# Mutational analysis of a minibinder against a Blastococcus YCII-related protein

The target is a YCII-related domain-containing protein from an unclassified Blastococcus, possibly a single domain of it, and the binder is a 66-residue minibinder.

Target sequence: MAHYAVIWQYTEDQQVLNDAKAAHGVYLRELVSRGKIREAGPWQDGSGALLIFDVGDETELKALLEEDPYTSQGVVRQEQIFPWKVVIGPLAP

Starting binder sequence: SFLAGLPGRERRRYLRRARREREYRSVQRHIRRMLEKAIAAGASPEEIRRVRRRGARLMRIWLAMN

In silico complex, binder last:
């Protein structure tokens, strides 16, 4: 299992964002229930988000990101993926 | 407009119901898109059943929140 930090930049089109928001929220909650996401939330200004994944590898990660309503409905304008090592904090070994 | 003519409490209740309906339809649309994508990719009947079960689970999560 490996951790990944995913950073998103959202579209500025509020209608696109609002149309997908309910489905996205349900999707992330389902991923949390399966242990695939540890934390997720938008920046306070709503311009994007940080998501912390705990998955088998980057192939699994990309499949999960592809399935997200925010990806398929054009909410995500930019995506950065960082393989991440937890050293300090509640998630650390 | 219809909304402007309602007392504030009734207007807020109407807007909450409308938002809930809109959100429910958004979840349904996503589930439908999941299924359509699987079909277009040539998914087997077993794969289609898995996608339907996943969609049902997503709807149950929505309903539990609302």
């Amino acid at each position: 299992m490996a951790h990944y930090a995913v950073i998103w930049q959202y579209t500025e089109d509020q209608q696109v964002l609002n149309d997908a928001k309910a489905a996205h929220g349900v999707y992330l909650r389902e991923l949390v229930s399966r242990g695939k996401i540890r934390e997720a939330g938008p920046w306070q200004d709503g311009s994007g988000a940080l998501l912390i994944f705990d998955v088998g590898d980057e192939t699994e990660l990309k499949a999960l990101l592809e399935e997200d309503p925010y990806t398929s409905q054009g909410v995500v304008r930019q995506e950065q993926i960082f393989p991440w090592k937890v050293v300090i904090g509640p998630l650390a070994p | 407009s219809f909304l402007a003519g309602l007392p504030g409490r009734e207007r807020r209740r109407y807007l909450r119901r409308a938002r809930r309906e809109r959100e429910y339809r958004s979840v349904q649309r996503h589930i439908r898109r999941m299924l359509e994508k699987a079909i277009a990719a040539g998914a087997s009947p077993e794969e289609i059943r898995r996608v339907r079960r996943r969609g049902a689970r997503l709807m149950r999560i929505w309903l539990a929140m609302n």

The site is helical. Target residues A22, A23, V26, Y27 and P69 form a largely nonpolar surface, accompanied by acidic D19, E30 and E67, basic R29 and R34, and polar N18, S72 and Q73. Helix 1 of the starting binder meets target D19, A22, A23, P69 and Q73, while helix 2 meets target V26, R29, E30 and E67.

All structures here are computed models, so every effect on binding is a prediction, not a measurement. Mutations are always in the binder, and each mutant is built on and compared with the running best, initially the starting design.

## 1. S26Q

Binder S26, in helix 1, forms a hydrogen bond with the backbone of target D19. Replacing it with glutamine gives a predicted gain, and the mutant becomes the running best.

Q26 hydrogen-bonds to the backbone of target N18, D19 and A22 and rests against D19 and A22. Its longer side chain probably reaches backbone groups that serine cannot.

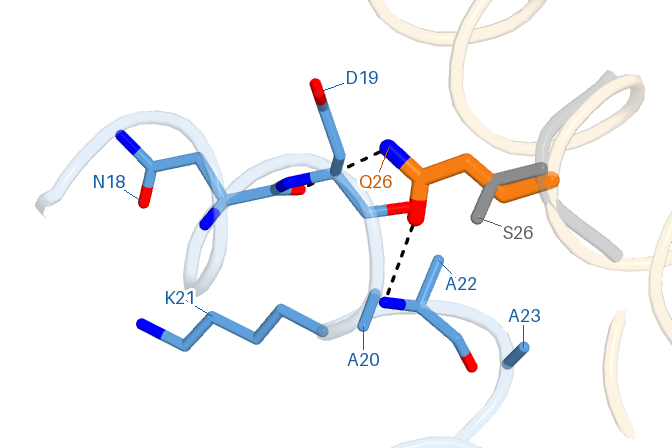
S26Q beside target N18, D19 and A22, with the old side chain in gray, the new one in orange and target residues in blue. Here and below, any dashes link polar atoms that lie close in one sampled model; the text goes by what most predictions agree on, which may be fewer bonds.

## 2. R29M, R57E, L58F, I61L

Binder R29 only grazes target D19. In helix 2, R57 forms a salt bridge with target E30, L58 lies against target V26 and E30, and I61 covers target V26, R29 and E30. Predicted affinity decreases sharply, and the mutations are dropped.

The mutant cannot be placed reliably on the target. Setting a glutamate next to target E30 may be repulsive, and the reshaped nonpolar side chains may fit poorly, but these effects cannot be separated.

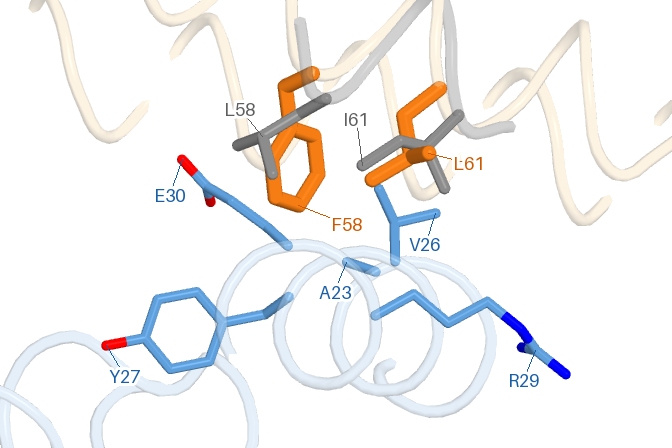
L58F and I61L with target V26, R29 and E30.

## 3. E23G, Y24K, H30F, V51A

Binder E23 contacts target A22, and H30 contacts target A23 and P69, while Y24 and V51 make no lasting contact. The mutant comes out ahead in the prediction, and all four mutations are carried forward.

Binder F30 sits against target Y27, E67 and P69, and G23 hardly reaches target A22. Binder Q26 adds contact with target A20 and a hydrogen bond to the backbone of target K21, and binder V27 now meets target V26. Phenylalanine plausibly suits the tyrosine and proline rings better than the more polar histidine does, although no single mutation can be credited.

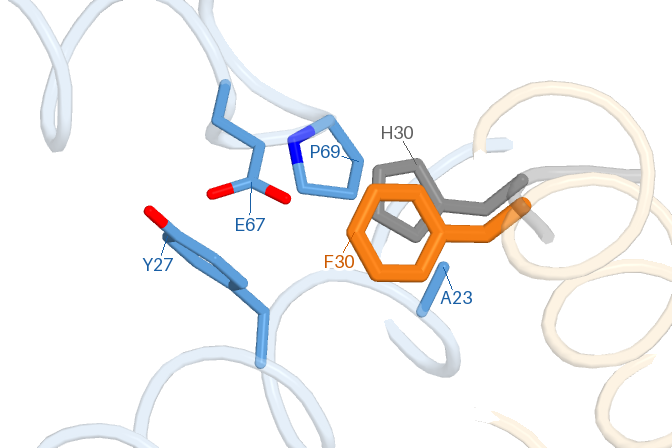
H30F with target A23, Y27, E67 and P69.

## 4. F30L, R54W, L58P, I61F

Binder F30 contacts target Y27, E67 and P69, R54 forms salt bridges with target E30 and E67, and L58 and I61 both cover target V26 and E30. The result is a large predicted loss, and the running best stands.

No dependable binding mode emerges. Proline is likely to distort helix 2, and tryptophan cannot replace the salt bridges, but any of the four mutations could contribute.

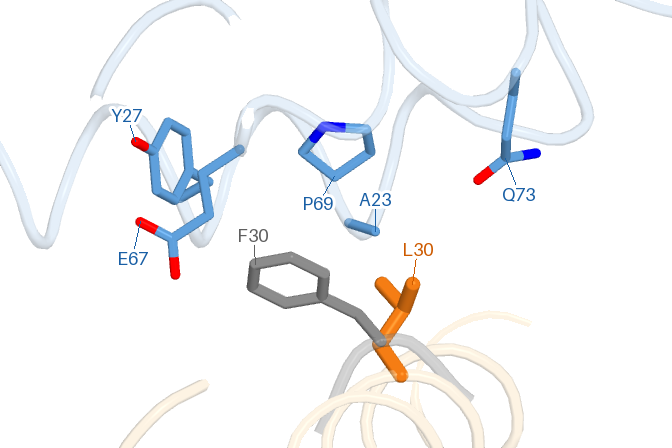
F30L laid onto the earlier design's pose, near target Y27, E67 and P69.

## 5. L58A

Binder L58 rests on target V26 and E30. Shortening it to alanine is predicted to be strongly deleterious, so leucine stays.

A58 barely reaches target V26. Binder R54 also loses its packing against target E30 and its salt bridge to target E67. New contacts, from binder F30 to target V26 and from binder K37 to target E67, do not compensate. The bulk of leucine appears both to cover the valine and to position helix 2 for neighboring interactions.

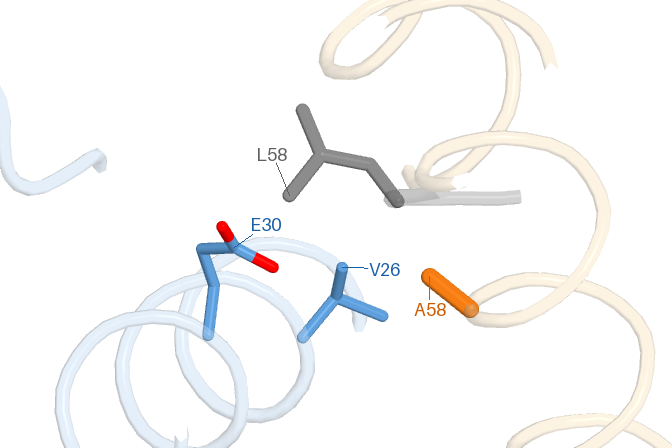
L58A with target V26 and E30.

## 6. Q26T

Binder Q26 hydrogen-bonds to the backbone of target N18, D19, K21 and A22. With threonine in its place, the mutant comes out far behind in the prediction and is set aside.

T26 only brushes target D19, A22 and A23, and binder V27 loses contact with target V26. Threonine may be doubly unsuitable, giving up the hydrogen bonds while placing a branched side chain close to the helix backbone.

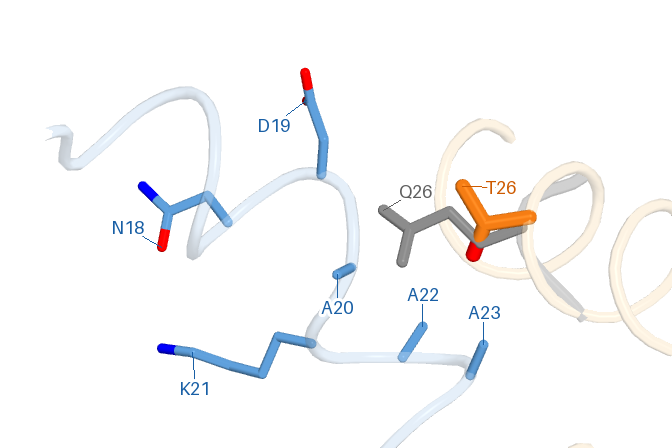
Q26T with target residues N18 through A23.

## 7. Q26R, R29D, F30W, W62V

Binder Q26 bonds to the target backbone around D19, and binder R29 hydrogen-bonds to target Q73. F30 lies against target Y27, E67 and P69, and W62 against target A22 and V26. Together the mutations are predicted to weaken binding greatly, and none is kept.

The modeled complex is too uncertain to assign contacts. Larger side chains at binder positions 26 and 30 could crowd the interface, while valine at 62 could leave a gap.

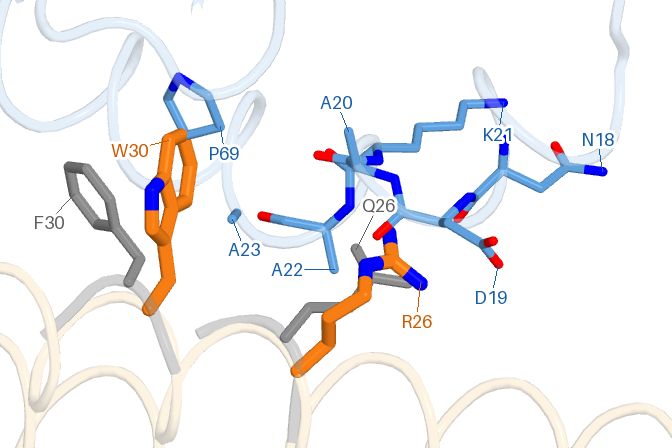
Q26R and F30W laid onto the earlier design's pose, near target D19, A22, A23 and P69.

## 8. G23E, F30W, L58E, I61V

Binder G23 grazes target A22, F30 meets target Y27, E67 and P69, and L58 and I61 share target V26 and E30. Predicted affinity decreases steeply, leaving the running best unchanged.

The binder's placement is unresolved. L58E is a plausible contributor because it puts a negative charge beside target E30, at a position already sensitive to losing leucine. The other mutations may add to the effect.

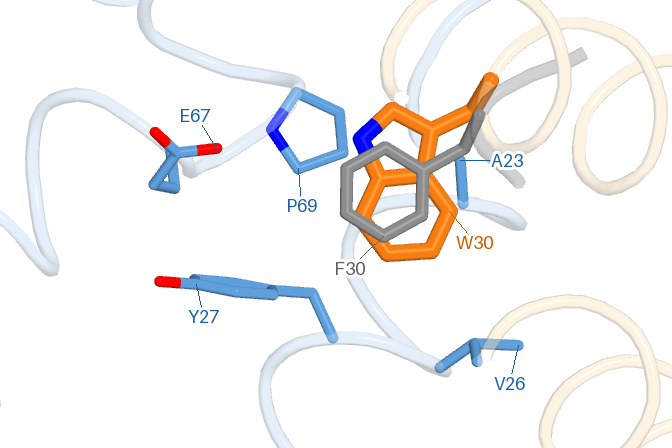
F30W with target A23, V26, Y27, E67 and P69.

## 9. E46G

Binder E46, in helix 2, has no persistent contact with the target. Glycine here is predicted to be neutral, and the running best is retained.

G46 makes no steady contact either, which probably explains why the side chain is dispensable.

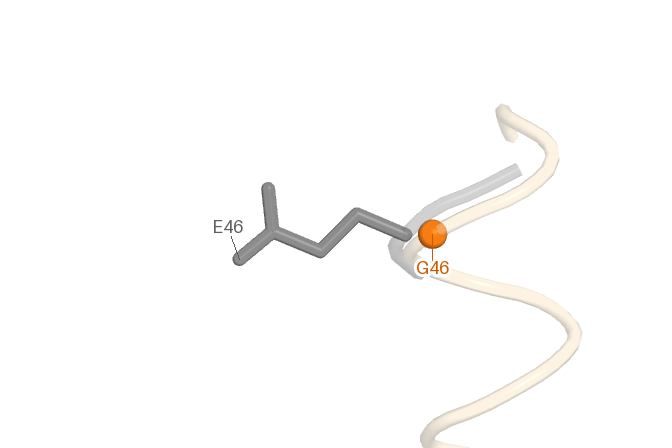
E46G, with no target residue close enough to be drawn.

## 10. G23V, F30D, W62K, M65Y

Binder G23 lightly touches target A22, and F30 contacts target Y27, E67 and P69. W62 covers target A22 and V26, and M65 lies along target V26 and R29. A large predicted loss follows, and the mutant is discarded.

The model gives no trustworthy arrangement of the two proteins. Two aromatic residues become charged ones facing largely nonpolar surface, which is probably costly, though the individual effects are unknown.

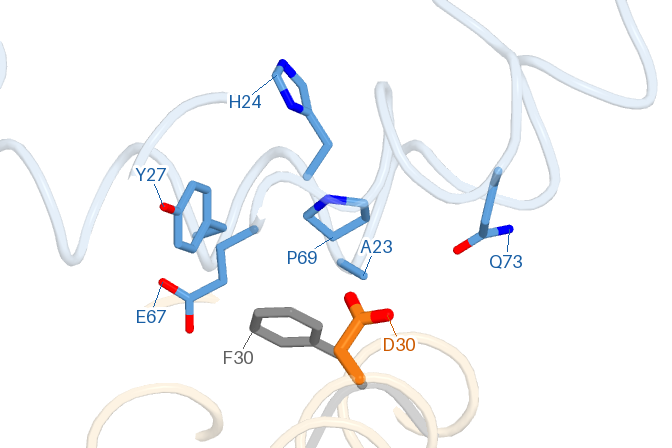
F30D laid onto the earlier design's pose, near target Y27, E67 and P69.

## 11. M65Q

Binder M65, near the end of helix 2, contacts target V26 and R29. Glutamine is predicted to weaken binding severely, so methionine is kept.

This one mutation leaves the binder without a reliable placement. Glutamine is similar in length to methionine but polar, suggesting that the position needs a nonpolar side chain against the valine and the aliphatic part of the arginine.

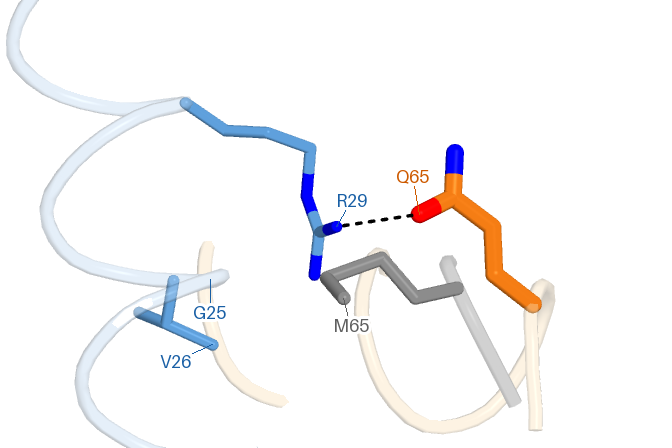
M65Q with target G25, V26 and R29.

## 12. K24Y, R53A, R60A, W62F

Of these binder residues, only W62 steadily touches the target, at A22 and V26. Predicted affinity is essentially unchanged, and the mutations are not adopted.

F62 keeps the contact with target V26 but not A22, and the other three positions stay clear of the interface. A smaller aromatic ring seems sufficient at 62, unless opposing effects cancel.

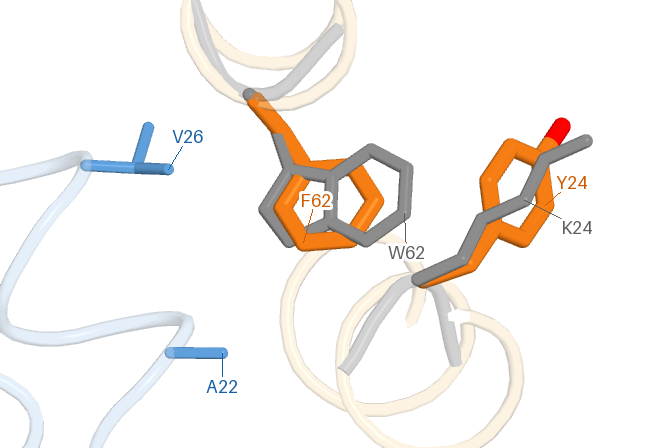
W62F and K24Y, shown with target A22 and V26.

## 13. Q26G, M34I, E46G, W62F

Binder Q26 hydrogen-bonds to the backbone of target N18, D19, K21 and A22, and W62 rests on target A22 and V26. M34 and E46 have no stable contacts. The combination is predicted to be beneficial and becomes the running best.

G26 only skims target D19 and A23, I34 grazes target E67, and F62 covers target A22 and V26. Binder R22 gains contact with target N18, and binder V27 trades target V26 for A23.

The glutamine's hydrogen bonds are therefore dispensable in this context. Glycine may let helix 1 settle against the target in a way that threonine does not. E46G alone and the earlier set containing W62F are both predicted to be neutral, which points toward Q26G or M34I, but neither is tested separately.

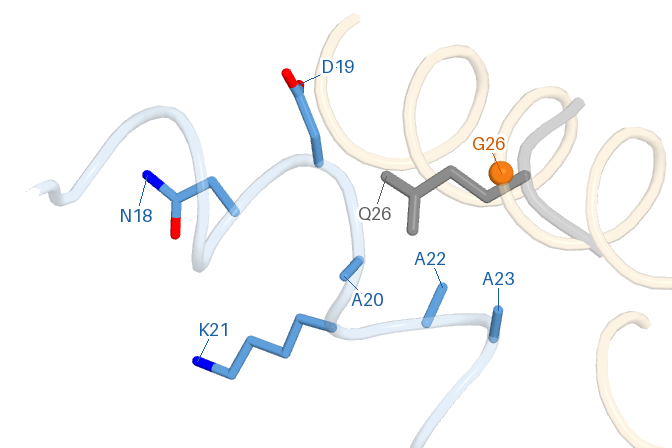
Q26G with target residues N18 through A23.

## 14. F30K

Binder F30 now lies against target A23, Y27 and P69. The lysine mutant falls far behind in the prediction and is not retained.

No bound arrangement is modeled with confidence. Although target E67 is nearby, a flexible, charged side chain is apparently a poor substitute for a ring on this nonpolar patch.

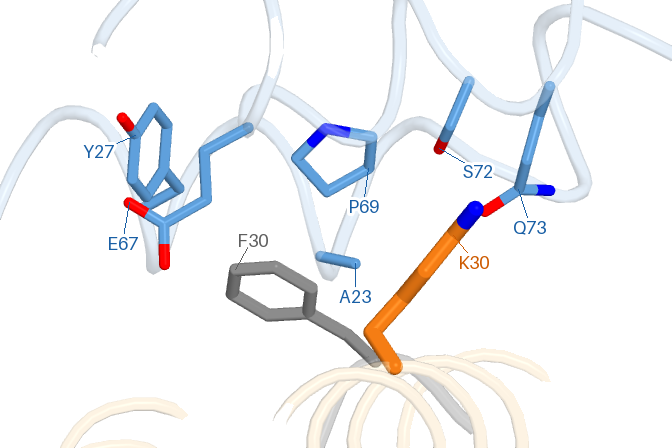
F30K laid onto the earlier design's pose, near target A23, Y27, E67 and P69.

## 15. F30L

The same binder phenylalanine, in contact with target A23, Y27 and P69, is changed to leucine. The result is a predicted loss, and F30 remains.

L30 still meets target Y27 and P69 but no longer A23. Binder R22 loses its packing on target N18, binder V27 exchanges target A22 for V26, and binder I34 gains packing on target E67. Leucine preserves nonpolar character, which may explain the milder predicted loss than with lysine, but seems to fill the patch less well than a flat ring.

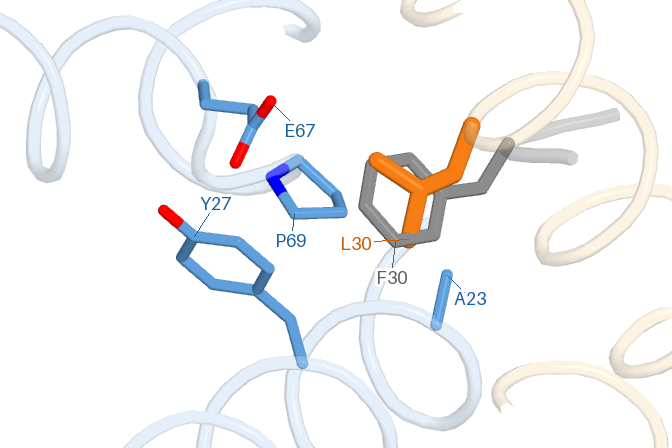
F30L with target A23, Y27, E67 and P69.

## 16. M65L

Binder M65 lies against target R29. The leucine mutant comes out level in the prediction, so the running best keeps methionine.

L65 preserves the same contact. Taken with M65Q, this suggests that nonpolar character matters more here than exact shape.

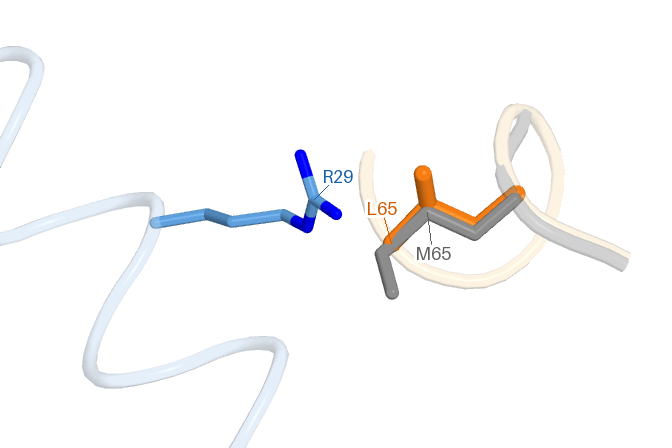
M65L with target R29.

## The final design and what the target favors

The overall best design is mutant 13, which comes out far ahead of the start in the prediction and has a confidently modeled interface. Relative to the start, it carries E23G, Y24K, S26G, H30F, M34I, E46G, V51A and W62F.

Final binder sequence: SFLAGLPGRERRRYLRRARRERGKRGVQRFIRRILEKAIAAGASPGEIRRARRRGARLMRIFLAMN

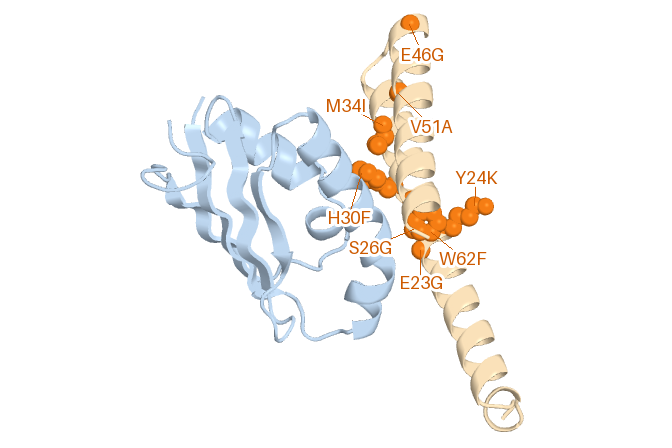
The final complex, with the target in pale blue, the binder in pale orange and side chains that differ from the start as orange spheres.

The predictions favor a nonpolar face spanning both binder helices. On helix 1, V27 covers target A22 and A23, and phenylalanine is the preferred residue tried at position 30, against target A23, Y27 and P69. On helix 2, L58, I61 and F62 surround target V26, and M65 lies on target R29. Single mutations support leucine's bulk at 58 and either methionine or leucine at 65. Tryptophan and phenylalanine both appear acceptable at 62, although positions 61 and 62 are varied only in combinations.

Binder arginines complement the target's acidic residues, with R22 pairing with target D19 and R54 with target E30 and E67, but neither contribution is isolated. At binder position 26, the predictions favor glutamine reaching the target backbone, or glycine with its accompanying mutations, over serine or threonine.

The predictions most directly disfavor threonine at binder position 26, lysine and to a lesser degree leucine at 30, alanine at 58 and glutamine at 65. The combined mutants also caution against proline within helix 2, acidic residues facing target E30 and new charges on the nonpolar face.